Researcher: The target is the PPC domain of Arabidopsis thaliana AT-hook motif nuclear-localized protein 18: ANAFRCHVMEITNACDVMESLAVFARRRQRGVCVLTGNGAVTNVTVRQPGGGVVSLHGRFEILSLSGSFLPPPAPPAASGLKVYLAGGQGQVIGGSVVGPLTASSPVVVMAASFGNASYERLPLEEEEETEREID

The starting design is a 71-residue minibinder: KIFDFDEEQLKQLAALAKKVKENGKESSLTFPPVNEDEPLTITLDPNDEYHRRYFRALLELGVMYEEYENQ

Folding the sequences together gives this model.
Amino acid sequence: ANAFRCHVMEITNACDVMESLAVFARRRQRGVCVLTGNGAVTNVTVRQPGGGVVSLHGRFEILSLSGSFLPPPAPPAASGLKVYLAGGQGQVIGGSVVGPLTASSPVVVMAASFGNASYERLPLEEEEETEREID
Amino acid sequence: KIFDFDEEQLKQLAALAKKVKENGKESSLTFPPVNEDEPLTITLDPNDEYHRRYFRALLELGVMYEEYENQ
């Protein structure tokens, strides 16, 4: 069965949250589901549900962070984040992240990941060698 | 920094989050060290804004795990 794991990641100020998560998924060869994120980001560009692209200048506190990242051979378009940010006067603004999501404070992300069973089984010949102890 | 939790540890974390949500009191869980001397202690404080967001995430993971186990 796929091993189900939880990860807590701290992404350093000035680092790209999008790239950090993409690298994590690629290195671990696991699908990653982002559940929450805390911290602040700056100069975010988002695509809103109505289709428009909005560039948000300045620093914003994260209210909600969610999305998924898939390692190769999945296409890059299968990965992405949605973010909702605190605007002034209690307003909420955000959408699907377009481009980098730059941390302006330490950003802490909680995520779940799933193993790729076919990737884990590549060396079938070793499985036969290991099973010689069955003799 | 990256902290990794396996399925057994996730069940323990989800139970901790559920306990904190139900009784409204700060609680902690300590995992024994792996390959080194430093244990990992996780504390959930229901009055900490960031911890409240973690409670929801941990509960969602617990539900996902429970659904995964059920056929």

How does it sit on the target?

Modeller: The predictions give it no reliable placement. Every structure and outcome here is computed rather than measured, with effects judged by comparing predicted interfaces. Each trial is set against the best design so far, which I call the reference. Residues belong to the binder unless I mark them as the target's.

Researcher: The first trial makes K1→M and F3→Y in the first strand, with Y50→V and Y54→M in the second helix. Does that undermine anything the reference has?

Modeller: No, it keeps pace, but only in that both are predicted to fare poorly. Removing a charge, adding a hydroxyl and replacing two rings still leaves the binder without a settled position. The starting design remains the reference.

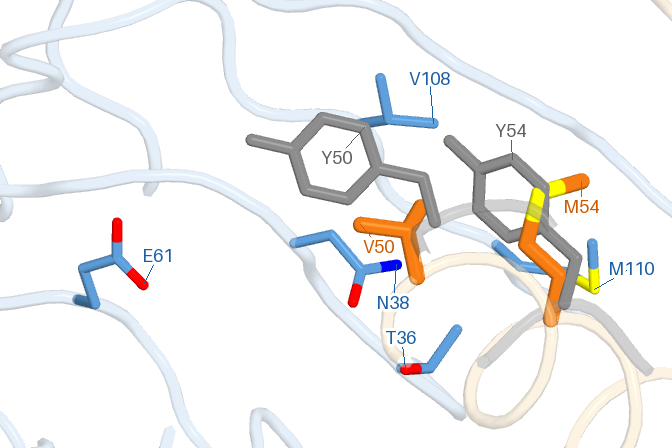
Y54→M and Y50→V are shown with old side chains in gray, new ones in orange, and target T36, N38, E61, V108 and M110 in blue. Here and below, any dashes link polar atoms that lie close in one sampled model; the description keeps to bonds found in a majority of the models.

Researcher: True or false: combining Y50→V, L58→F, L61→M and Y65→L in the second helix strengthens binding.

Modeller: True, predicted binding improves greatly. The binder now has a definite placement, with F58 and M61 against target M110, V50 against target P106, and L65 without a lasting partner. An aromatic ring and a flexible methionine plausibly suit the nonpolar surface at target M110, though no single edit can take the credit. All four carry forward.

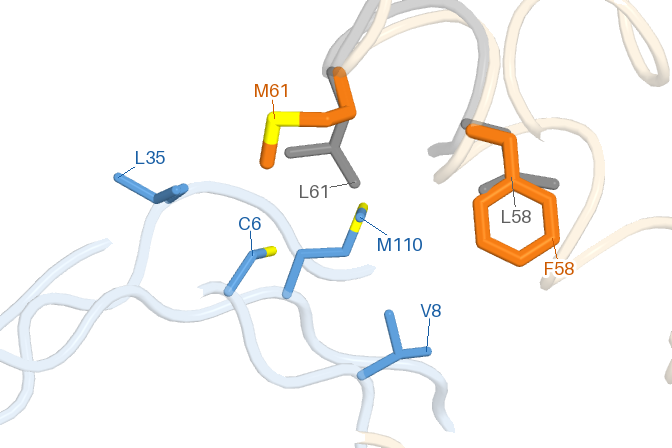
L61→M and L58→F appear near target C6, V8, L35 and M110, with the old binder superimposed on the new placement.

Researcher: Claim: the F5→M variant and the reference bind about equally. True or false?

Modeller: False; the variant is predicted to bind far worse. F5, in the first strand, pairs its backbone with target C6 and rests against target V8. With methionine, the binder loses its reliable placement. Since methionine can make the same backbone bond, the ring's shape probably matters. F5 stays.

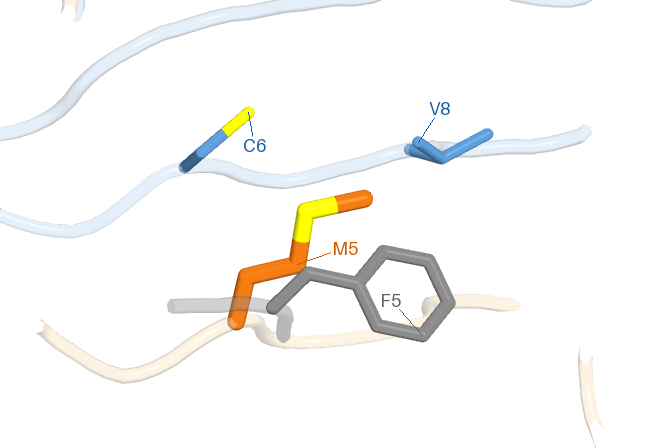
F5→M is shown beside target C6 and V8.

Researcher: True or false: a variant with K1→Y and F5→L would outperform the reference.

Modeller: False, it is predicted to underperform by a wide margin. In the reference, K1 lies against target E10 and pairs with its backbone, while F5 meets target C6 and V8. The variant has no dependable position at all. Losing the F5 ring is the likely cause, given the previous trial, but K1→Y may contribute. Neither is kept.

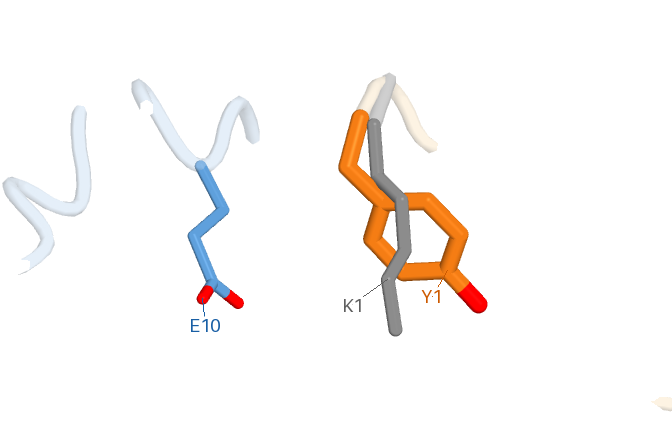
K1→Y is shown beside target E10.

Researcher: Predict the consequence of R56→K for target engagement.

Modeller: Probably no change. R56, in the second helix, touches target N38 and hydrogen-bonds to the backbone of target L63. Lysine keeps only the first contact, while R53 gains a hydrogen bond to target S105 and M64 meets target T36. The lost bond may be dispensable or compensated. The reference keeps R56.

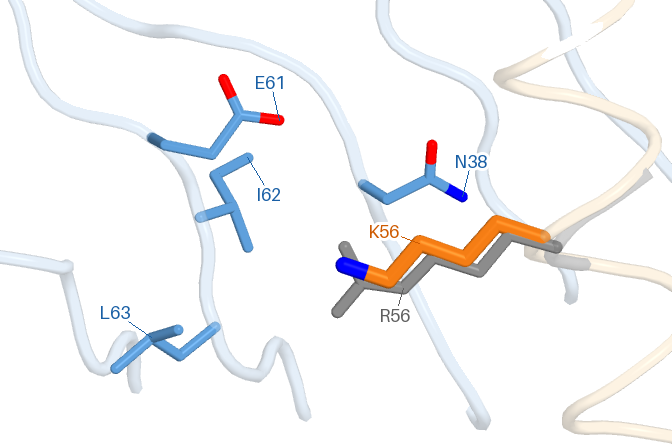
R56→K is shown with target N38, E61, I62 and L63.

Researcher: Is the effect of F3→Y on affinity positive, negative, or null?

Modeller: Null, as predicted affinity barely moves. Either residue pairs with target V8 through the strand backbone, which needs no side-chain hydroxyl. Contacts of R56 with target N38 and A57 with target M110 drop away at no evident cost. The reference stands.

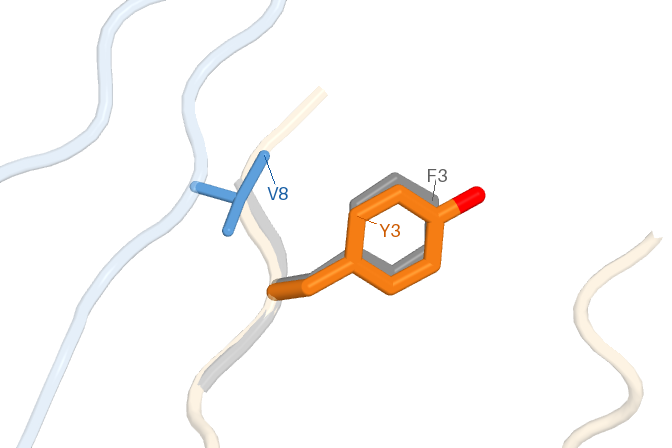
F3→Y is shown next to target V8.

Researcher: Do K1→M, I2→T, L10→M and M64→V together undermine what the reference does well?

Modeller: Yes, they weaken predicted binding. M1 keeps the backbone bond to target E10 but no longer rests against it, and T2 puts a polar group where isoleucine meets target M9 and F24. M10, in the first helix, and V64, in the second, keep their respective partners, target C6 and L35, and both add target F4.

Elsewhere, gains include a salt bridge from D4 to target R5, while R53 leaves target N38 and G39 for target P106. Threonine may suit its oily surroundings poorly, but the trial cannot separate the edits. All are dropped.

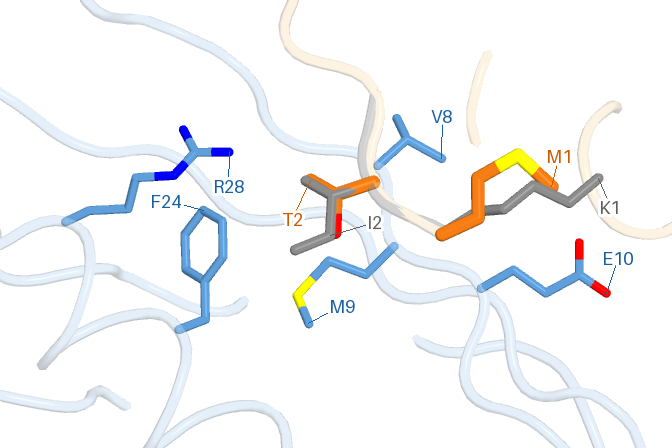
I2→T and K1→M are shown with target V8, M9, E10, F24 and R28.

Researcher: True or false: K1→M with F3→Y strengthens binding.

Modeller: True, modelled binding improves. Both strand positions keep their backbone bonds, to target E10 and V8 respectively, but the binder shifts. F5 now leans on target C6, and E7 touches target F4 and hydrogen-bonds to its backbone, while R53 gives up contacts at target N38 and G39. Since F3→Y alone is neutral, K1→M or the combination seems responsible. Both enter the reference.

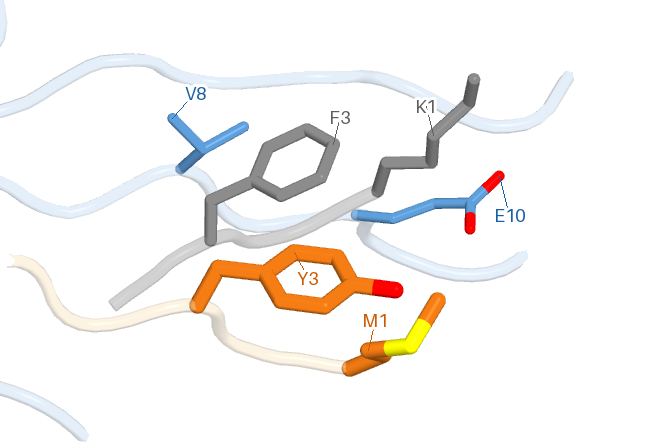
K1→M and F3→Y appear by target V8 and E10, with the old binder overlaid on the new placement.

Researcher: Claim: the R53→K variant and the reference bind about equally. True or false?

Modeller: False; the variant is predicted to bind better. From the second helix, arginine hydrogen-bonds to target N38 and the backbone of target I62. Lysine instead reaches the backbones of target G37, I62 and L63. Its smaller tip may fit this spot more easily than arginine's broad one. K53 is kept.

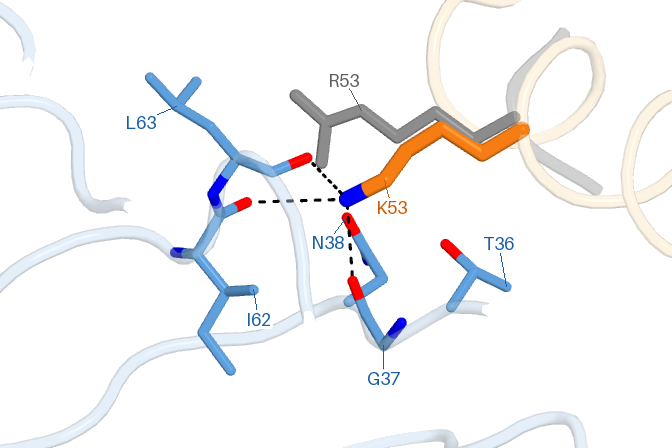
R53→K is shown among target T36, G37, N38, I62 and L63.

Researcher: True or false: a variant with P32→T and Y54→M would outperform the reference.

Modeller: True, it is predicted to do so. Position 32, in a loop, has no consistent target contact either way. In the second helix, Y54 touches target N38, V108 and M110, whereas methionine keeps only the last. M1 also settles against target E10, and F58 leaves target V8. A slimmer side chain might let the helix sit better, though an indirect loop effect is possible. Both edits carry forward.

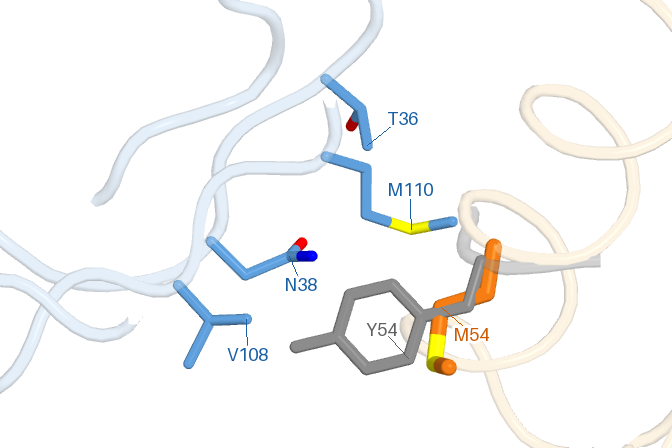
Y54→M is shown with target T36, N38, V108 and M110.

Researcher: Predict the consequence of M1→K with K53→R for target engagement.

Modeller: Probably weaker engagement. K1 keeps the backbone bond to target E10 but stops resting on it. R53 holds the backbones of target I62 and L63 while losing lysine's bonds to target G37 and N38. E7 also loses its bond to target F4, although M61 gains target M110 and Y68 gains target A3. This agrees with the earlier preference for M1 and K53, which both stay.

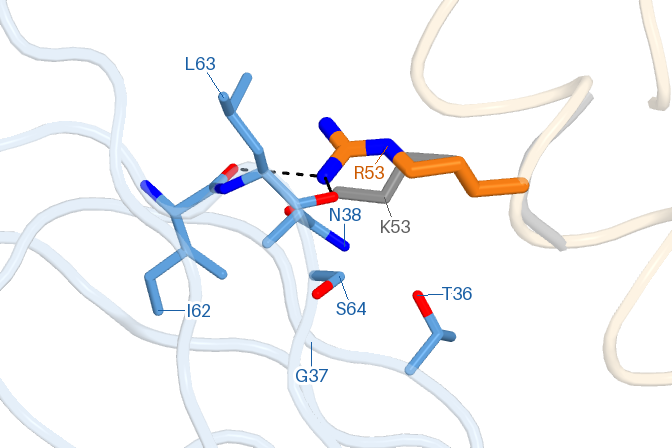
K53→R is shown with target T36, G37, N38, I62, L63 and S64.

Researcher: Is the effect of F55→T on affinity positive, negative, or null?

Modeller: Positive in the prediction, though only slightly. Neither residue at this second-helix position stays in touch with the target, so the contacts do not explain the gain. T55 joins the reference.

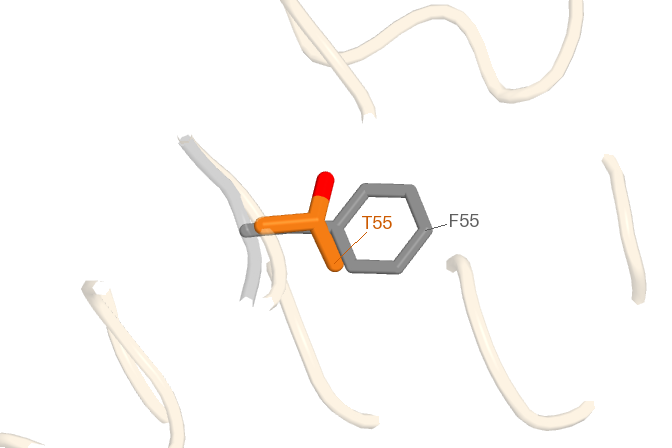
F55→T appears with the old binder overlaid on the new placement and no target residue near enough to draw.

Researcher: Do V50→Y and L65→W undermine what the reference does well?

Modeller: Yes, predicted binding slips slightly. Both enlarge side chains on the second helix. Y50 keeps target N38 and adds target V108, while W65 meets target F4 as leucine does. However, E7 loses target F4, F58 loses target C6, and E60 nears the like-charged target D135, even as V63 and M64 reach target I134. The extra bulk may disturb the fit, and neither edit is kept.

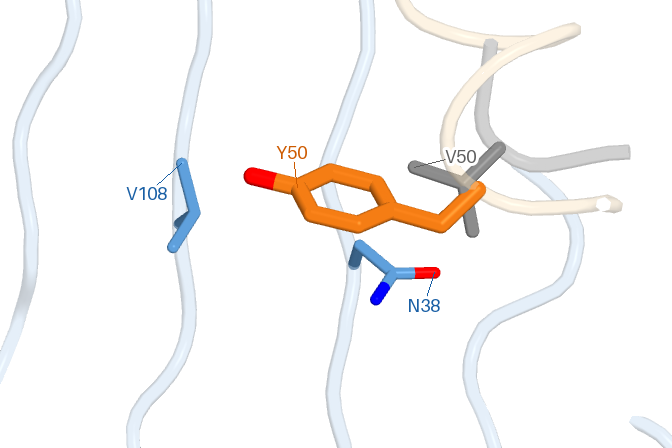
V50→Y is shown beside target N38 and V108.

Researcher: True or false: Y3→F strengthens binding.

Modeller: False; predicted binding is essentially unchanged. Phenylalanine keeps the backbone bond to target V8 without tyrosine's additional packing there. E60 picks up contacts with target P123 and L124 but approaches the negative target E131. Again the hydroxyl appears to matter little. Y3 stays.

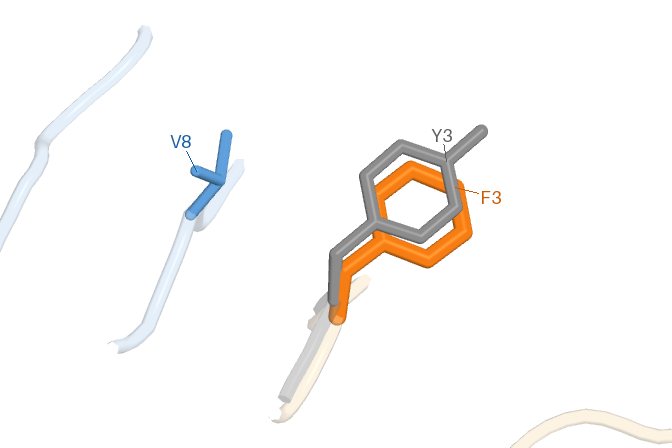
Y3→F is shown next to target V8.

Researcher: Claim: the F5→Y variant and the reference bind about equally. True or false?

Modeller: True, about equally in the prediction. Tyrosine preserves the backbone bond to target C6 and the fit against target C6 and V8. Elsewhere, hydrogen bonds form to target N2 and Y119, while Y3 and F58 lose some packing. Set beside methionine and leucine, this suggests that position 5 needs an aromatic ring. The reference keeps F5.

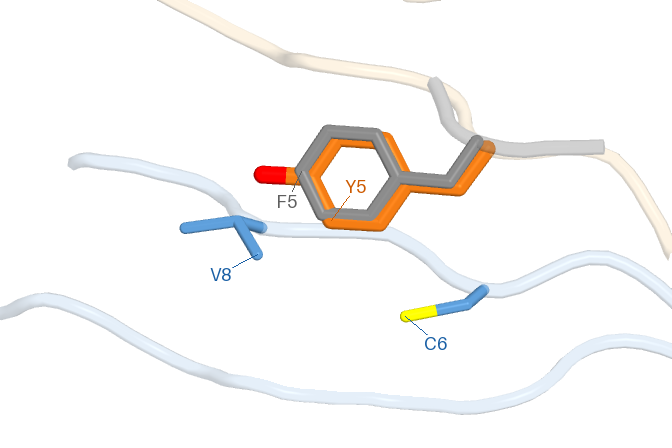
F5→Y is shown beside target C6 and V8.

Researcher: True or false: the D4→K variant would outperform the reference.

Modeller: False, it is predicted to fall far short. D4, in the first strand, hydrogen-bonds to target H7 and forms a salt bridge with target R28. With lysine, the binder can no longer be placed reliably. Reversing the charge probably turns attraction into repulsion near target R28 and R5. D4 stays.

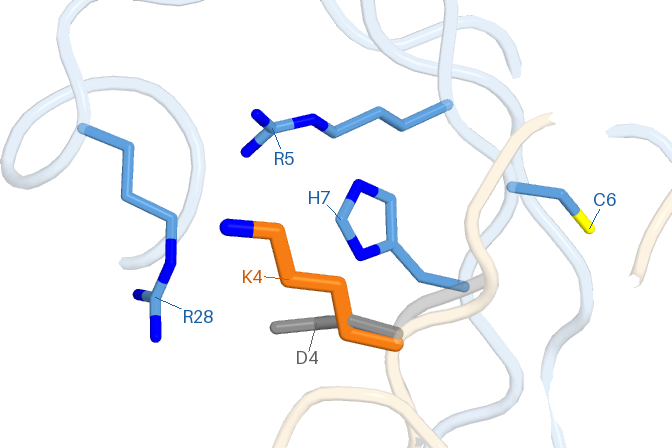
D4→K is shown with target R5, C6, H7 and R28.

Researcher: Predict the consequence of K53→E for target engagement.

Modeller: Probably no change. Lysine hydrogen-bonds to target N38 and the backbones of target G37 and L63, whereas glutamate only grazes target T36 and N38. Those bonds therefore seem dispensable, and the earlier gain from R53→K may owe more to removing arginine. The reference keeps K53.

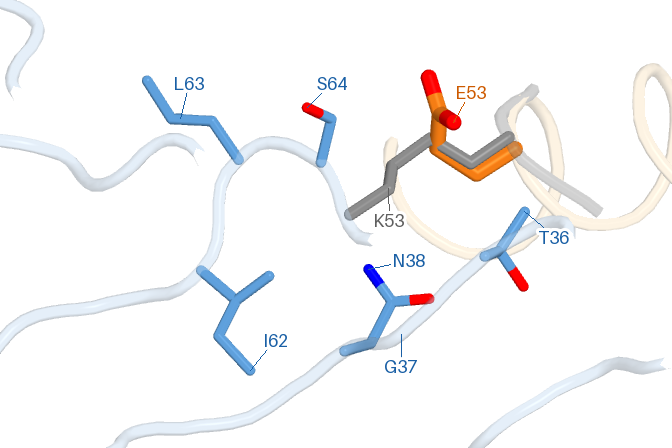
K53→E is shown with target T36, G37, N38, I62, L63 and S64.

Researcher: Which design ranks best overall?

Modeller: The one carrying K1→M, F3→Y, P32→T, Y50→V, R53→K, Y54→M, F55→T, L58→F, L61→M and Y65→L. It has a confidently modelled interface and is predicted to bind far better than the start: MIYDFDEEQLKQLAALAKKVKENGKESSLTFTPVNEDEPLTITLDPNDEVHRKMTRAFLEMGVMLEEYENQ

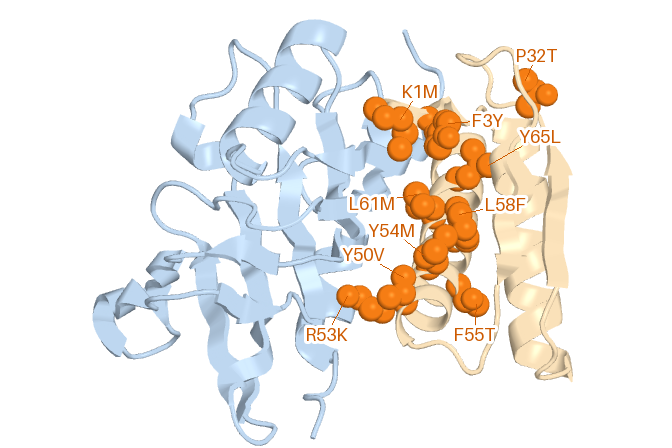
The whole final complex shows the target in pale blue and the binder in pale orange, with side chains that differ from the start as orange spheres.

Researcher: What does this target want from a binder?

Modeller: The predictions favor a strand whose positions 1, 3 and 5 pair with the backbones of target E10, V8 and C6. The clearest preferences are aspartate at 4, facing target H7 and R28, and an aromatic ring at 5. Methionine seems preferable to lysine at 1, either phenylalanine or tyrosine serves at 3, and I2 covers target M9 and F24.

They also favor a nonpolar helix face, with M54, A57, F58 and M61 over the patch formed by target C6, L35, M110 and A112, though the evidence comes from grouped edits. E7, L10, M64, L65 and Y68 gather around target F4. At 53, lysine does better than arginine, and glutamate matches lysine.

Above all, the predictions argue against a positive charge at 4 or losing the ring at 5. More tentatively, they discourage a polar residue at 2 and bulky rings at 50 and 65 together.